Substitutions in a nanobody against a GyrI-like protein

The target was a GyrI-like domain-containing protein from an unclassified Rhodoblastus.

Target sequence: MLEAMEIVDMADFDVALIPVEVEAARIRDVMGSTLAELRAAVAAQGIAADGPWLTHHWRQPGEKFLFDLCLPTPRPVAATGRIRPGVISAARIARCHYVGDYSGLPGAWTAFSSWVAAQGVKTRADFWEIYLCGPASGLPPQEWRTELVKPLD

Starting nanobody, numbered sequentially along the chain: QVQLVESGGGLVQAGGSLRLSCAASGLTFSNYAMGWFRQAPGKEREFVAAIRWSGSTYYADSVKGRFTISRDNSKNTQYLQMNSLKPEDTAVYYCAALSPIVILSPSGVDYWGQGTQVTVSS

All structures and binding effects described here were computed rather than measured.

The first mutant, R52K in CDR2, looked like a wash in silico. The arginine had packed against target F13 and D50, forming a salt bridge with D50 and a hydrogen bond to its backbone. Lysine kept only the packing on D50, so those polar links were apparently worth little on balance. The starting design remained the current lead.

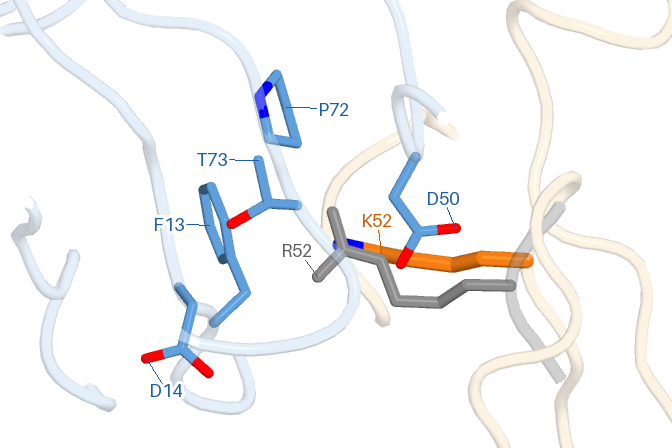
R52K near target F13 and D50, with the old side chain in gray, the new one in orange and target residues in blue. Each close-up shows one of several predicted models, with close polar atoms joined by dashes; the description keeps to bonds found in a majority of the models.

With N31Y, R52D and P100W together, predicted binding went down sharply, and the mutant could not be placed reliably on the target. Binder N31 (CDR1) and P100 (CDR3) had both rested on target P52 and touched L132. Larger rings may have crowded that surface, and an aspartate may have been repelled by target D50, but the effects could not be separated.

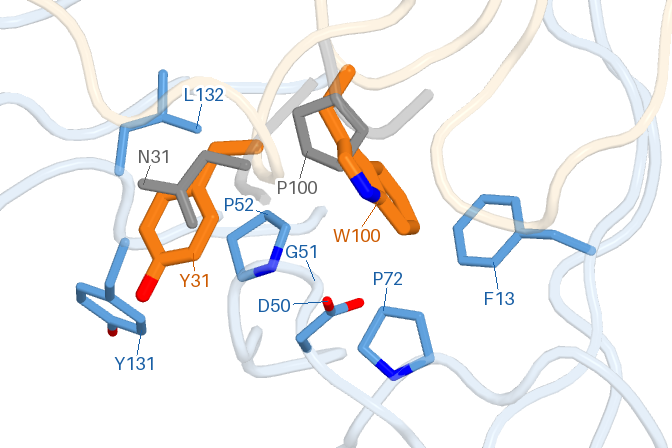
P100W and N31Y, with target P52, Y131 and L132.

I101F in CDR3 improved modelled binding over the current lead. Isoleucine had touched target M10 and I130. As the pose shifted, phenylalanine also reached F13, P52 and P72 and made a main-chain hydrogen bond with A11, probably filling this hydrophobic pocket more fully. Binder Y32 settled on target L132 and binder W53 on G51 and P72, while binder R52 lost contacts. The substitution was kept.

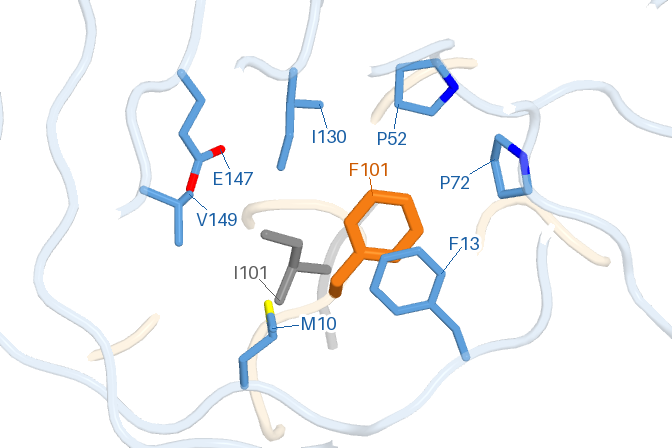
I101F among target M10, F13, P52, P72 and I130.

Predicted affinity after I103V, also in CDR3, stood above that of the current lead. Valine preserved the main-chain hydrogen bond to target D9 and the packing on D9 and A11, but gave up M10. Binder F101 now reached target L54, so the shorter side chain may have let the loop seat better. V103 was carried forward.

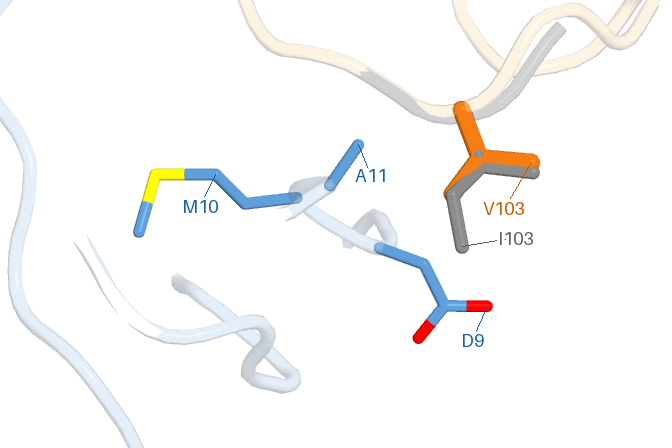
I103V beside target D9, M10 and A11.

Applying Y32D in CDR1 lowered expected binding severely, leaving no trustworthy docked model. The tyrosine had lain against target L132. A short, charged aspartate would cover a leucine poorly and be costly to bury, which plausibly explained the loss. Y32 stayed.

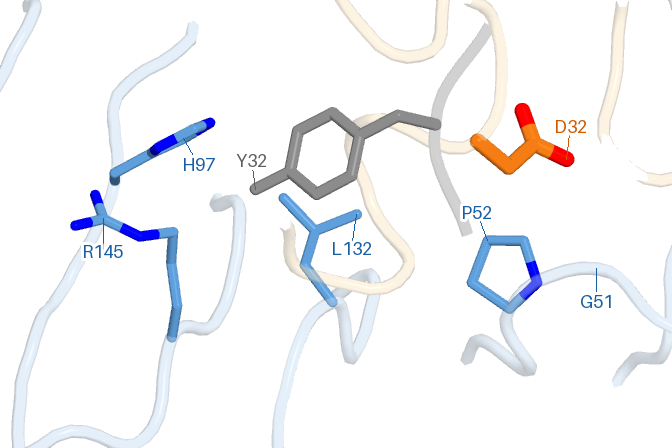
Y32D laid onto the earlier design's pose, near target P52, H97 and L132.

S54W in CDR2 came out about even in silico. Serine had touched only target P74, whereas tryptophan spread over F13, P72, T73 and P74. However, neighbouring binder W53 let go of T73 and P74 while picking up target P52, so the rings seemed largely to trade surface. The current lead was unchanged.

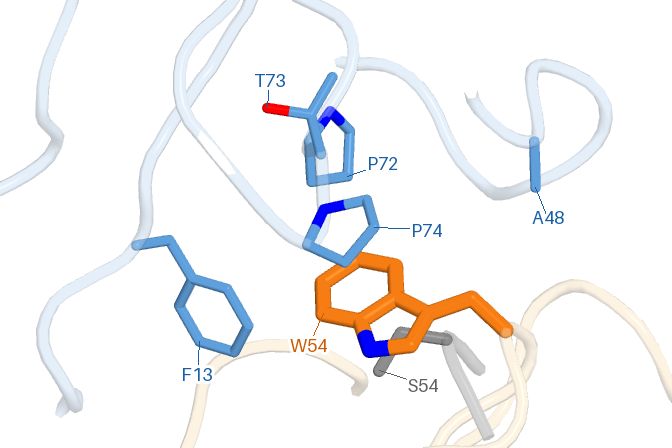
S54W with target F13, P72, T73 and P74.

For F101T, predicted binding dropped steeply. Threonine still touched target M10 and F13 but lost L54, P72, I130 and the main-chain bond to A11. The pose moved, and binder R52 regained its salt bridge with target D50 without rescuing the mutant. A small polar residue was presumably a poor fit for this greasy pocket.

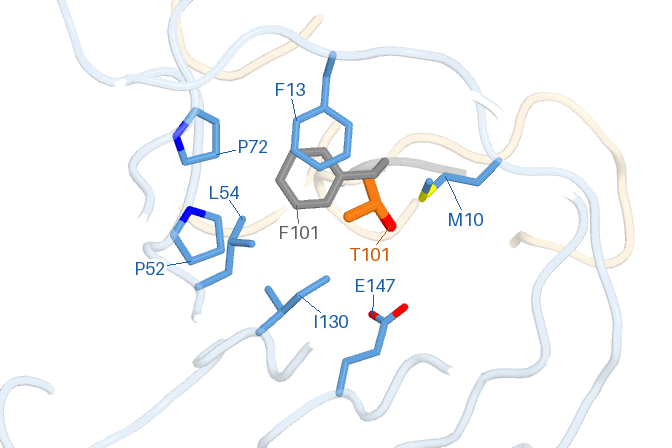
F101T with target M10, F13, L54, P72 and I130.

The combination of S54W, S56R and F101I strengthened modelled binding relative to the current lead. Binder W54 covered target P72, T73 and P74, while binder W53 left those residues for A48, A49 and D50. The restored I101 held target M10, F13, I130 and the bond to A11, though not L54 or P72. Position 56 in CDR2 made no lasting contact as either residue. The tryptophans may have divided the surface better, but S54W alone had been neutral and no single substitution could take the credit. All three were retained.

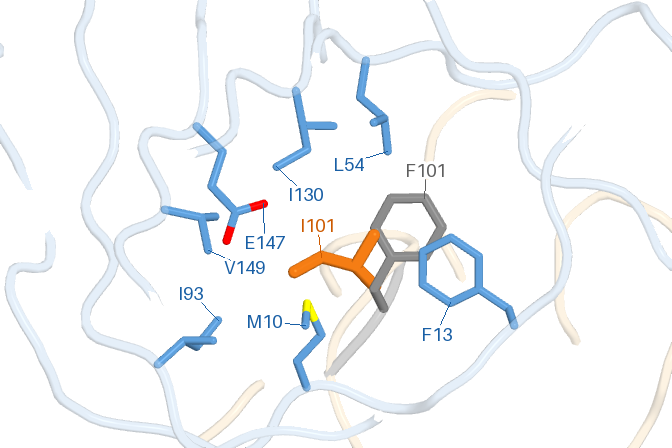
F101I among target M10, F13, L54 and I130.

Computed affinity after A33V, W53L and W54S fell far below that of the current lead. Position 33 in CDR1 had no stable contact before or after. Binder L53 kept only target A49 and D50, and binder S54 exchanged P72 and T73 for contact and hydrogen bonds with D50. The salt bridge from binder R52 returned too, yet these polar gains apparently could not replace the aromatic packing.

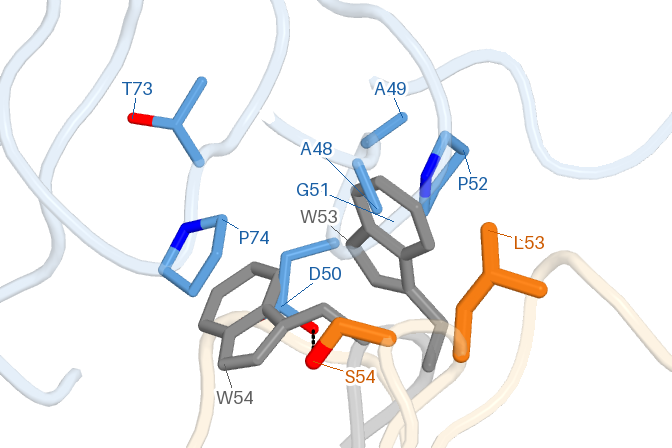
W53L and W54S along target A48 to P52, T73 and P74.

Introducing W54I, I101Y and S107W also cut expected binding heavily. Binder I54 left target P72 to P74 and merely grazed D50, and position 107 in CDR3 stayed at the fringe. Binder Y101 actually added target P52, L54, P72 and I88, plus a hydrogen bond to the P52 backbone. Losing the ring at 54 may have outweighed this, or burying a hydroxyl may itself have been costly. The mutant was dropped.

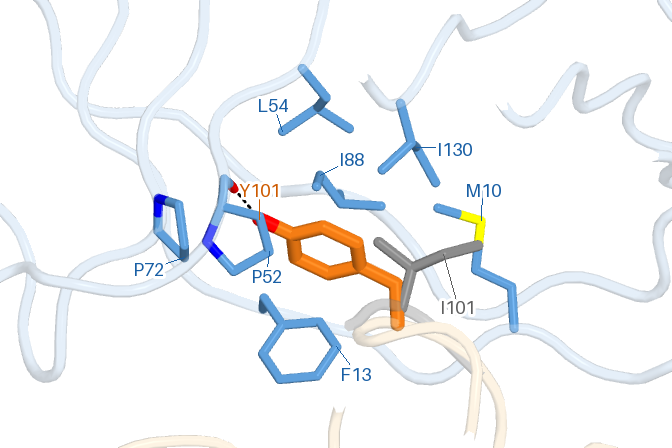
I101Y among target M10, F13, P52, L54, P72, I88 and I130.

S30R in CDR1 looked like an upgrade in silico. Serine had only brushed target D50, G51 and P52, whereas arginine hydrogen-bonded to the D50 backbone, with no salt bridge seen. The longer side chain probably helped by reaching this loop. This mutant became the current lead.

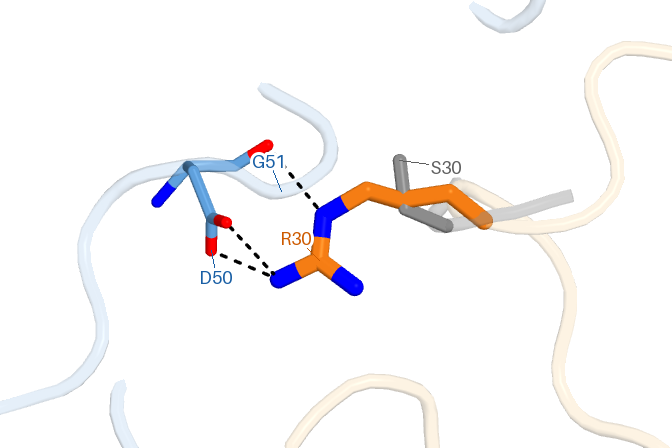
S30R beside target D50 and G51.

With W54L, predicted binding went down a long way. Leucine kept target T73 and P74 and added A48, A49 and D50, but lost P72. Binder W53 shifted off A48 and A49 toward F13 and P72, and binder R30 lost its hydrogen bond. Leucine seemed unable to hold its neighbours in place as tryptophan had, so W54 stayed.

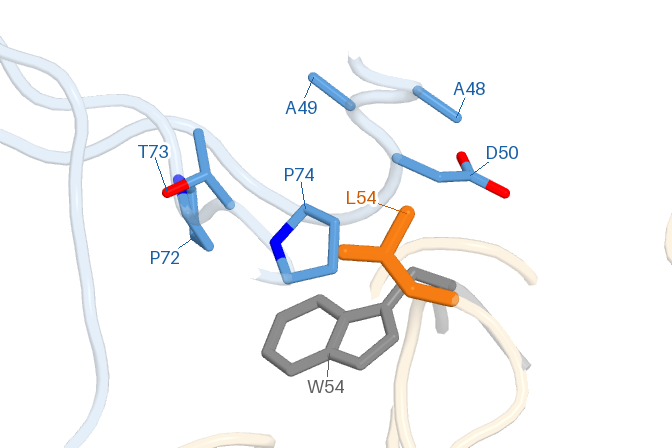
W54L with target A48, A49, D50 and P72 to P74.

W53L alone made modelled binding deteriorate greatly against the current lead. Tryptophan had lain along the whole target stretch from A48 to P52, but leucine touched only P52, and binder P100 lost target I130. A broad, flat ring probably suited this loop because its small residues leave the backbone exposed.

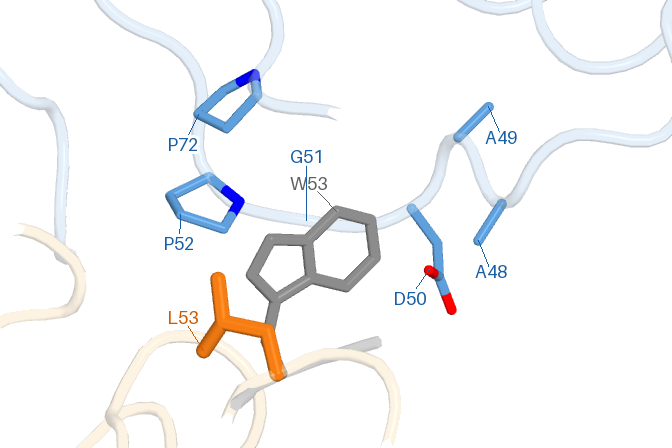
W53L along target A48 to P52.

Predicted affinity after R30Y, W53T and S107V stood below that of the current lead. Binder Y30 lost the hydrogen bond to target D50, binder T53 held only G51 and P52, and position 107 remained peripheral. Binder N31 and W54 picked up target L132 and F13, respectively. Reduced coverage of the loop was a likely cause, though the contacts did not clearly explain why the loss was milder than with W53L.

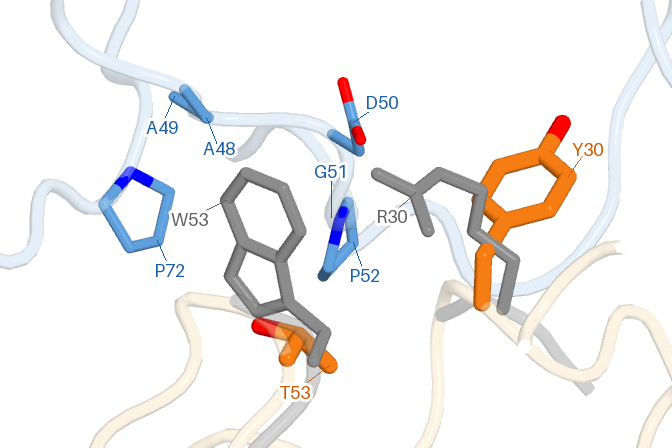
W53T and R30Y near target A48 to P52.

On applying W54F, expected binding stayed about flat. Phenylalanine kept target T73 and P74 and gave up P72. Since leucine had also lost P72 and fared much worse, aromatic shape appeared to matter more than that contact. The current lead kept its tryptophan.

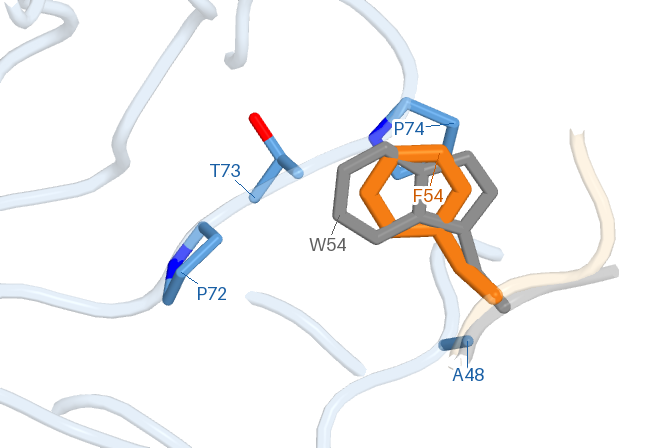
W54F beside target P72, T73 and P74.

R30I made little difference in silico. Isoleucine replaced the hydrogen bond to the target D50 backbone with packing on D50 and G51, and binder N31 gained packing on target L132. Engaging the loop therefore seemed to count for more than positive charge. R30 was retained.

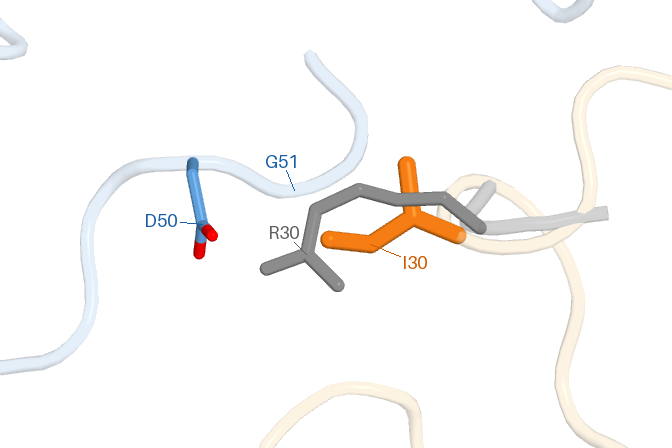
R30I beside target D50 and G51.

The best design overall carried S30R, S54W, S56R and I103V, with position 101 back at isoleucine. It had a confidently modelled interface and was predicted to bind far better than the starting nanobody.

Final sequence: QVQLVESGGGLVQAGGSLRLSCAASGLTFRNYAMGWFRQAPGKEREFVAAIRWWGRTYYADSVKGRFTISRDNSKNTQYLQMNSLKPEDTAVYYCAALSPIVVLSPSGVDYWGQGTQVTVSS

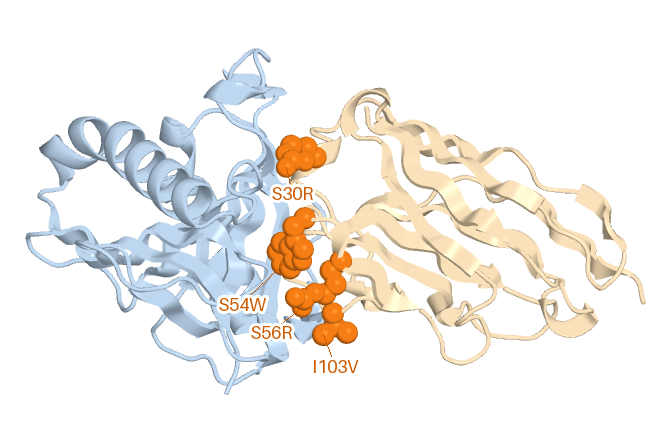
The final complex, with the target in pale blue, the binder in pale orange and side chains that differ from the start as orange spheres.

For this target, the predictions favored adjacent aromatic residues in CDR2: tryptophan at binder position 53 along target A48 to P52, and tryptophan or phenylalanine at 54 against T73 and P74. In CDR3, they favored isoleucine or phenylalanine at 101 in the pocket of target M10, F13 and I130, and valine at 103, with main-chain bonds to target A11 and D9. In CDR1, they favored tyrosine at 32 on target L132, and arginine or isoleucine at 30 reaching D50. Binder N31 and P100 sat on target P52, while binder S99, D110 and Y111 made polar links to target E147, R95 and R145, respectively, though none of these was varied alone.

The predictions argued against leucine at binder position 53 or 54 once both were tryptophan, threonine at 101, aspartate at 32, and trading aromatic coverage for polar bonds to target D50.